# Substitutions in a minibinder against an HPF/RaiA family protein

The target was an HPF/RaiA family ribosome-associated protein from Paracoccaceae.

Target sequence: MRVQINIHGDKDVSPEVQAEIEEMLRDKLERFGDLFTRLEIHIARNEDVHARMDVYRCGIEARAAGKRPIKVHHGARRPDLAAEGAVVKLITATERRVARKRTVSRKGHVL

Starting binder: MREVRARIEPAPDYDPNAVKVTIGRPRSRRFEVEIYFPPRDGGDEAEALRRAEAVVAALRRRA

Here is the predicted structure of the unmutated complex.
Amino acid sequence: MRVQINIHGDKDVSPEVQAEIEEMLRDKLERFGDLFTRLEIHIARNEDVHARMDVYRCGIEARAAGKRPIKVHHGARRPDLAAEGAVVKLITATERRVARKRTVSRKGHVL
Amino acid sequence: MREVRARIEPAPDYDPNAVKVTIGRPRSRRFEVEIYFPPRDGGDEAEALRRAEAVVAALRRRA
């Protein structure tokens, strides 16, 4: 699995904070290595006036062969919190997909 | 892991002046992380490289 990380507005995000975010994402997303082929992660300043408390937004797009991408996002006042919230949403969406798959696909091929 | 394998390389498919940092683990996994550094404020590849090098240094200090 390949994880692409883009942190926009990195002028305000120090190299130390960027490293912390990368380490957290790497640790939390490694579990998905067999479920997805690619994760695309974008962290940016939120320019929406109505989102003043949510200074940063993190979006994650998770791709698996032959399936629609899972897209999640989360807003927070800090970029690390935005990323953490988005990861939690990805976990939830992934669990729902797995549960639905068990319900629909109940037959294996005999030998 | 106390040592992080990081590579810095051009990322022209993302932006002509961008670089990326690729972070992998020794041995066990098909898991790689890519951090993209596009140029800022009309910067060139050298500006993006300096920012990428700063993040790699921070990653290694934390390892």
């Amino acid at each position: 699995m390949r994880v692409q990380i883009n942190i926009h507005g990195d002028k305000d995000v120090s190299p130390e904070v960027q490293a912390e975010i990368e380490e957290m994402l790497r640790d939390k997303l490694e579990r998905f290595g067999d479920l997805f082929t690619r994760l695309e992660i974008h962290i940016a300043r939120n320019e929406d006036v109505h989102a003043r408390m949510d200074v940063y937004r993190c979006g994650i797009e998770a791709r698996a062969a032959g399936k629609r991408p899972i897209k999640v996002h989360h807003g927070a006042r800090r970029p690390d919190l935005a990323a953490e919230g988005a990861v939690v949403k990805l976990i939830t969406a992934t669990e729902r997909r797995v549960a639905r798959k068990r319900t629909v696909s109940r037959k294996g091929h005999v030998l | 892991m106390r040592e992080v394998r990081a590579r810095i390389e051009p990322a022209p498919d993302y932006d002509p002046n961008a670089v990326k940092v690729t972070i992998g683990r020794p041995r066990s996994r098909r898991f790689e992380v890519e951090i993209y550094f596009p140029p800022r404020d009309g910067g060139d590849e050298a500006e993006a490289l300096r920012r990428a090098e700063a993040v790699v240094a921070a990653l290694r200090r934390r390892a």

None of these binders was made or assayed, so every structure and binding effect is a prediction.

## The strand pairing and the binder helix

The first candidate, E34D in the binder's third strand, left predicted affinity about the same. Like Glu34, the shorter Asp34 formed a salt bridge with target Arg2 and backbone hydrogen bonds with target Val3 and Ile5. It gave up the packing against Arg2, which apparently mattered little. The starting design remained the incumbent.

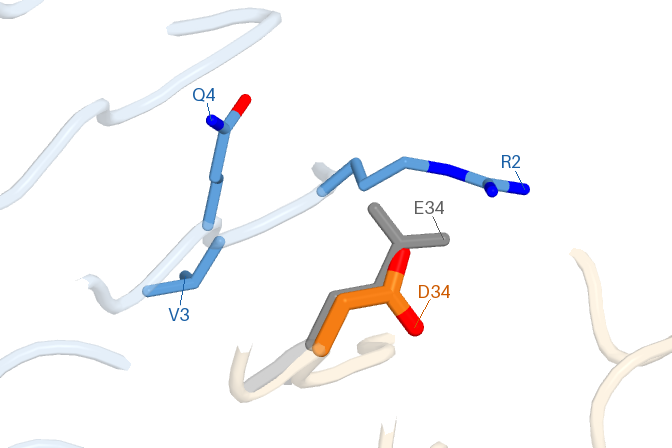
E34D beside target Arg2, Val3 and Gln4, with the old side chain gray, the new one orange and target residues blue. Throughout, dashed lines are the polar contacts of just the one model drawn; the text goes by what most predictions agree on, which may be fewer bonds.

L59K, in the binder helix, made no appreciable difference to predicted binding. Leu59 had rested against target Ala19 and Glu22; lysine kept that packing and added a salt bridge to Glu22. The cost of taking those charges out of water may have offset the gain. Leucine stayed.

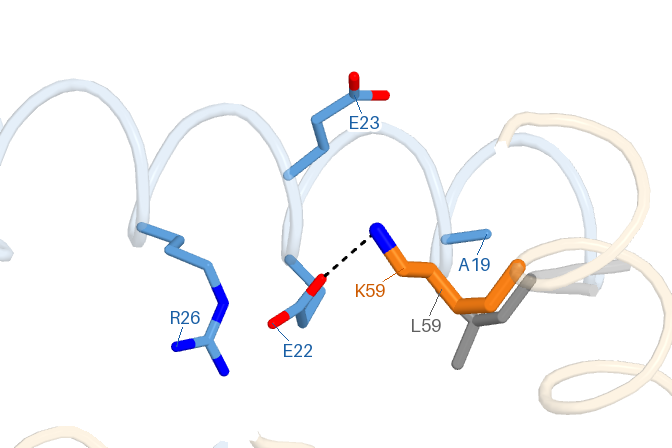
L59K with target Ala19, Glu22, Glu23 and Arg26.

Together, R61E and R62F were predicted to diminish binding, and the pair was dropped. In this part of the binder helix, Arg61 had formed a salt bridge with target Glu16, and Arg62 with target Glu23. The candidate could not be placed reliably on the target. Removing positive charge opposite an acidic surface was a plausible cause, though neither substitution was isolated.

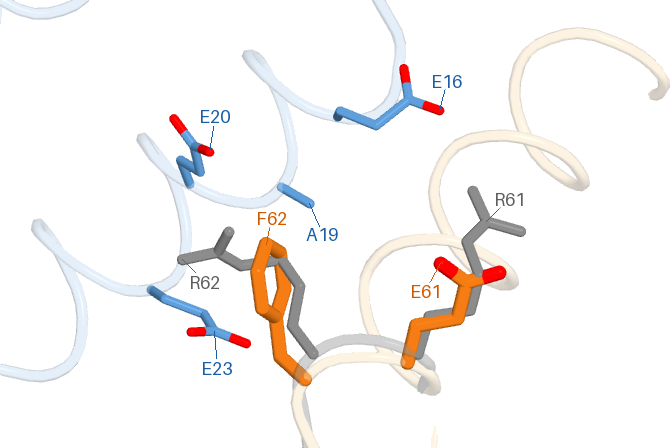
R61E and R62F with target Glu16, Ala19, Glu20 and Glu23.

With F31R and R62A, predicted affinity decreased sharply. Phe31, on the binder's third strand, had lain against target Met1, Val3, Arg26, Leu29 and Glu30. The new binding geometry was uncertain. A charge in that partly hydrophobic patch, the loss of Arg62's salt bridge, or both could have been responsible, and neither change was kept.

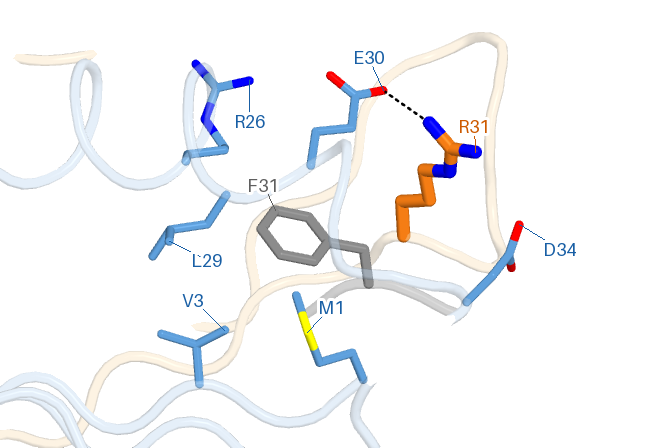
F31R with target Met1, Val3, Arg26, Leu29, Glu30 and Asp34.

F31L was predicted to boost binding and became the incumbent. Leucine retained the packing against target Val3, Arg26 and Glu30 but, in this model, lost Met1 and Leu29. Those contacts did not explain the gain; perhaps a smaller hydrophobic side chain sat more comfortably than the rigid ring.

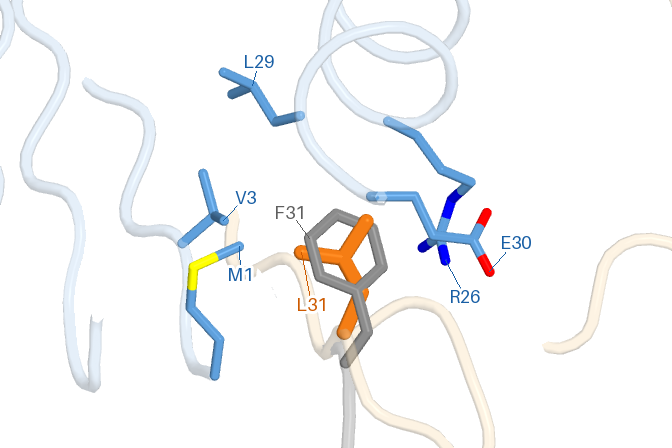
F31L with target Met1, Val3, Arg26, Leu29 and Glu30.

Predicted affinity held roughly steady with L59R. Arginine kept leucine's contact with target Ala19 and formed salt bridges with target Glu22 and Glu23, but it also came near the positively charged target Arg26. Attraction and repulsion may have cancelled. The incumbent was unchanged.

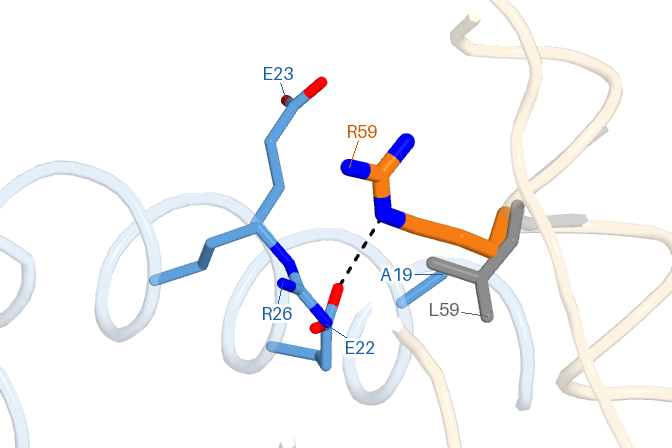
L59R with target Ala19, Glu22, Glu23 and Arg26.

A58V, also in the binder helix, brought a large increase in predicted affinity. Alanine had touched target Pro15 and Glu16, and valine reached Ala19 as well, suggesting that its extra methyl groups filled spare room. Elsewhere, binder Arg25 gained a salt bridge to target Glu22, and binder Ser28 a backbone hydrogen bond to target Arg26, although some strand packing was lost. This candidate became the incumbent, carrying F31L and A58V.

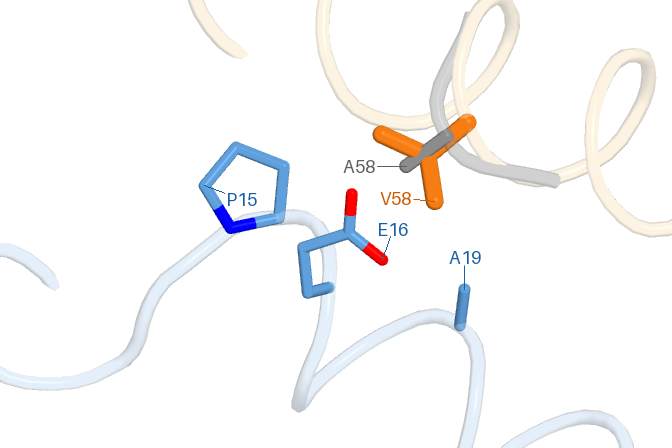
A58V with target Pro15, Glu16 and Ala19.

## The binder loop and the helix contacts

Predicted affinity decreased with R29M, in the loop before the binder's third strand. Arginine and methionine both only grazed target Glu30. However, binder Ser28 lost its backbone hydrogen bond to target Arg26, and binder Arg30 lost its hold on Glu30, so the effect may have come through the loop's shape. Arg29 was retained.

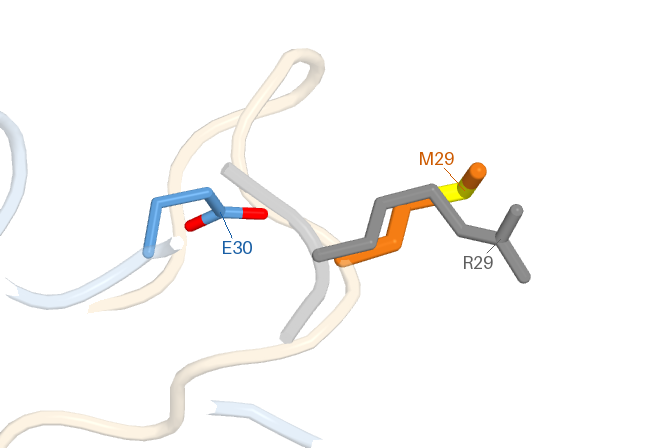
R29M with target Glu30.

V58W was predicted to diminish binding greatly. Tryptophan still met target Pro15 and Glu16 but missed Ala19, while binder Ile23 and Arg25 lost contacts with target Arg26. The indole was probably too bulky for a space that suited valine, which stayed.

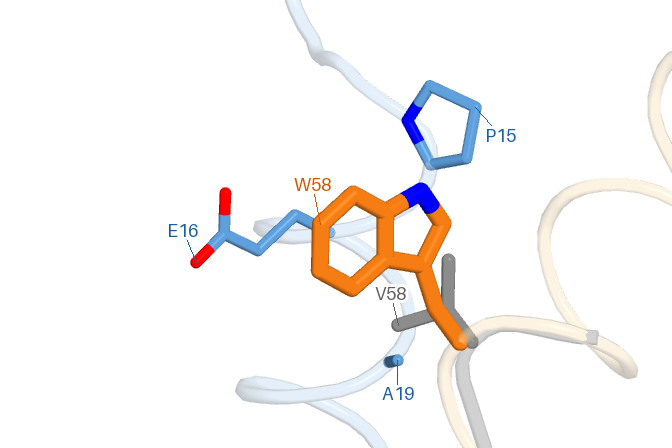
V58W with target Pro15, Glu16 and Ala19.

For L59M, predicted affinity fell steeply. Methionine lay against target Ala19 and Glu22 just as leucine had, so the local contacts offered no explanation. Farther away, binder Arg25 lost its salt bridge to Glu22, and binder Ile23 its backbone hydrogen bond to target Arg26, hinting at a shifted fit. The substitution was discarded.

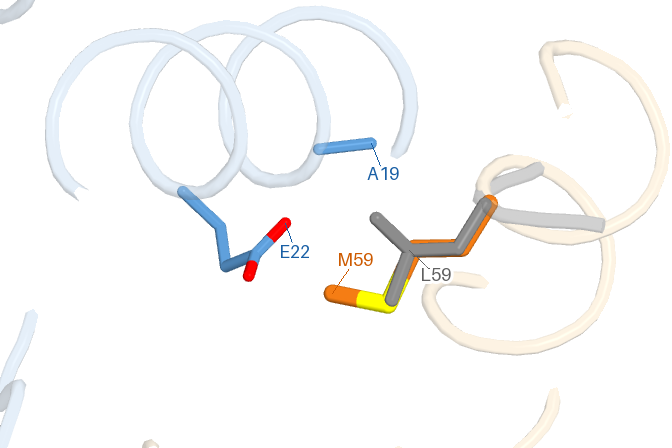
L59M with target Ala19 and Glu22.

## The third strand and its surroundings

Y36Q had little effect on predicted binding. Tyr36, in the binder's third strand, had leaned on target Gln4 and shared a backbone hydrogen bond with target Ile5, whereas glutamine made no persistent contact. This end of the strand pairing seemed forgiving, but the incumbent kept its tyrosine.

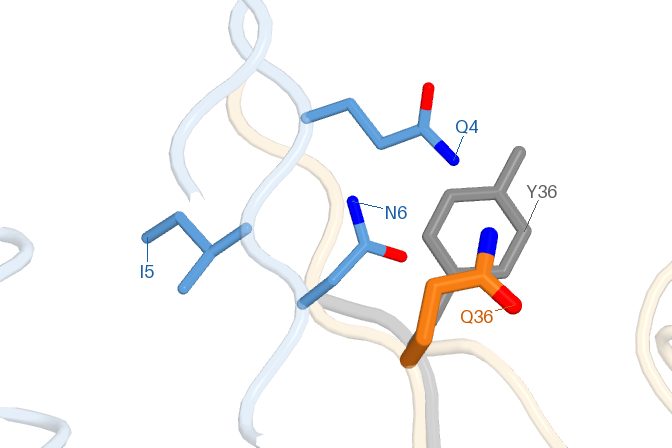
Y36Q with target Gln4, Ile5 and Asn6.

Combining S28Q with L59Q was predicted to diminish binding severely. In the binder loop, Ser28 had hydrogen-bonded to target Arg26 and Glu30; Gln28 bonded to target Asp27 instead, and binder Arg30 lost contact with target Glu30 and Gly33. In the helix, Gln59 still touched target Ala19 and hydrogen-bonded to its backbone and to target Glu22. The new bonds apparently did not compensate, but the loss could not be assigned to either substitution. Both were dropped.

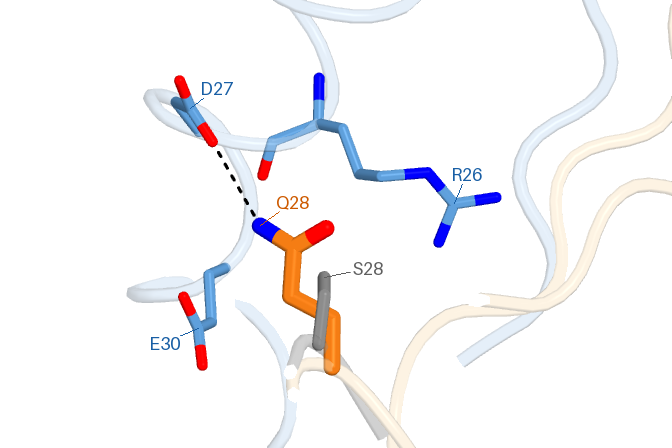
S28Q with target Arg26, Asp27 and Glu30.

Predicted affinity increased with E32I and F37Y, both in the binder's third strand. Ile32 preserved the backbone hydrogen bonds to target Met1 and Val3, and replaced a salt bridge to target Arg2 with packing against it. Phe37 had only brushed target Gln18, whereas tyrosine, with its added hydroxyl, hydrogen-bonded to it. Isoleucine's preference for strands or the new bond could each have helped, even as binder Val58 slipped off target Ala19. Both substitutions joined the incumbent.

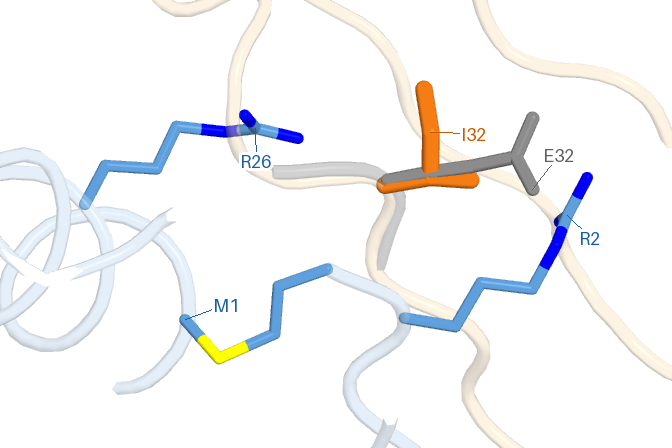
E32I with target Met1, Arg2 and Arg26.

## The helix face and the loop-to-strand junction

R51Q, in the binder helix, was predicted to diminish binding substantially. Arg51 had lain against target Asp10 and formed a salt bridge with it, while the shorter, neutral glutamine found no lasting partner. Binder Tyr14 also lost its hydrogen bond to target Asn6. Arg51 appeared to anchor this end of the interface, and it stayed.

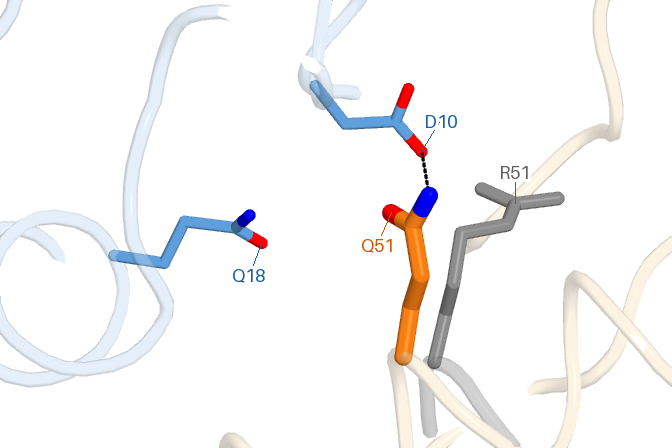
R51Q with target Asp10 and Gln18.

A large decrease in predicted affinity followed R61K and R62Q. The binder's arginines had paired with target Glu16 and Glu23, respectively, and the candidate had no dependable docked arrangement. Lysine preserved a positive charge and glutamine did not, but their effects could not be separated in this candidate. The incumbent stood.

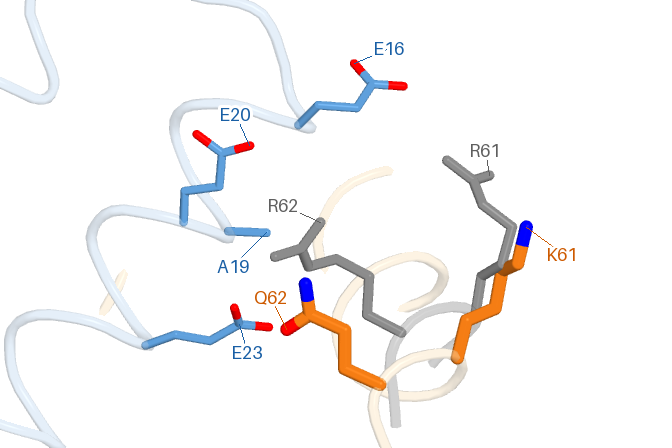
R61K and R62Q, laid onto the earlier design's pose, with target Glu16, Ala19, Glu20 and Glu23.

A54V was predicted to diminish binding markedly and was not kept. Ala54, in the binder helix, had sat against target Pro15. With valine, the model could not settle on a placement, so crowding against the proline ring was only an inference.

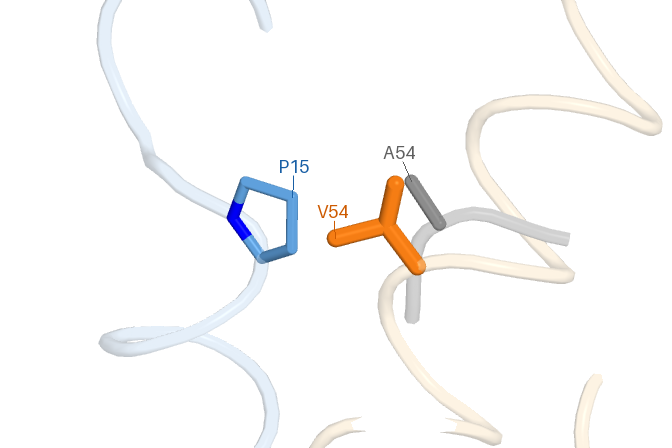
A54V, laid onto the earlier design's pose, with target Pro15.

When S28G was paired with I32E, predicted affinity decreased greatly. In the binder loop, glycine kept the backbone hydrogen bond to target Arg26 but lost serine's other contacts with Arg26 and target Glu30. Binder Glu32 maintained the strand pairing without isoleucine's packing on target Arg2. A floppier loop, poorer packing or both may have contributed, and neither substitution was adopted.

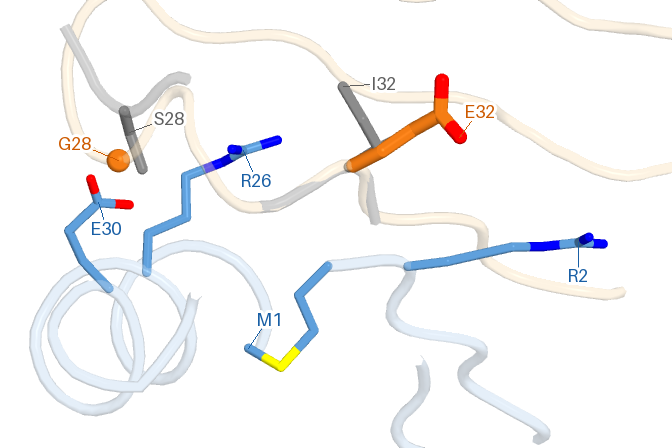
S28G and I32E with target Met1, Arg2, Arg26 and Glu30.

R62Q alone was predicted to diminish binding heavily. Neutral glutamine could not reproduce the salt bridge from binder Arg62 to target Glu23, and no trustworthy complex emerged. This substitution was therefore enough to cause a large loss without R61K, leaving the effect of Lys61 unresolved. Arg62 remained.

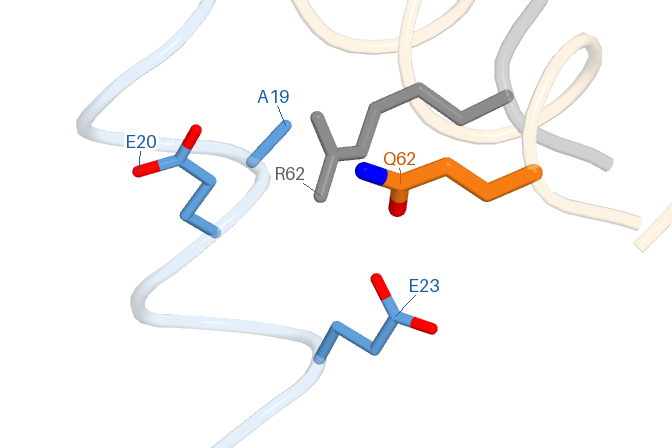
R62Q with target Ala19, Glu20 and Glu23.

With A54I, predicted affinity dropped a long way. Isoleucine replaced the binder alanine that had fitted against target Pro15, and the binder's position again became uncertain. As with valine, a branched side chain probably needed more room than the site offered, and it suited a helix less well. Alanine stayed.

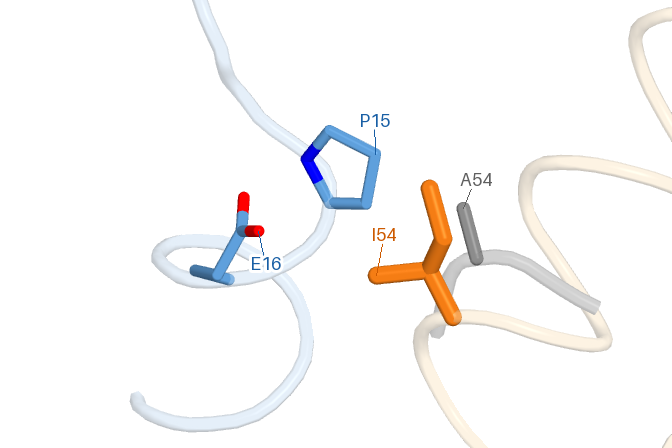
A54I with target Pro15 and Glu16.

## What the predictions favored

The best design overall carried F31L, E32I, F37Y and A58V. It had a confidently modelled interface and much higher predicted affinity than the starting binder.

Final binder: MREVRARIEPAPDYDPNAVKVTIGRPRSRRLIVEIYYPPRDGGDEAEALRRAEAVVAVLRRRA

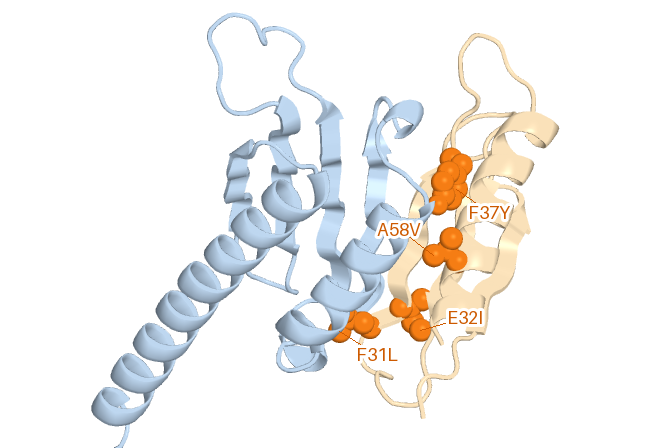
The final complex, with the target pale blue, the binder pale orange and side chains that differ from the start as orange spheres.

The predictions favored a binder strand paired with the backbone of target Met1, Val3 and Ile5, with leucine at binder position 31 against the patch around target Val3 and Leu29. Binder Ile32 and Tyr37 were favored as a pair, while positions 34 and 36 tolerated aspartate and glutamine. The preceding loop did best with Ser28 and Arg29 near target Arg26 and Glu30, although Ser28 was never changed alone.

On the binder helix, the models favored close size matching around target Pro15: alanine at 54 and valine at 58, avoiding branched residues at the former and tryptophan at the latter. Position 59 accepted leucine or, in earlier backgrounds, lysine or arginine, but methionine fared poorly. Finally, the predictions favored arginines facing the target's acidic residues: Arg51 at Asp10, Arg62 at Glu23 and, less certainly, Arg61 at Glu16. Neutralizing position 51 or 62 with glutamine carried a large predicted cost.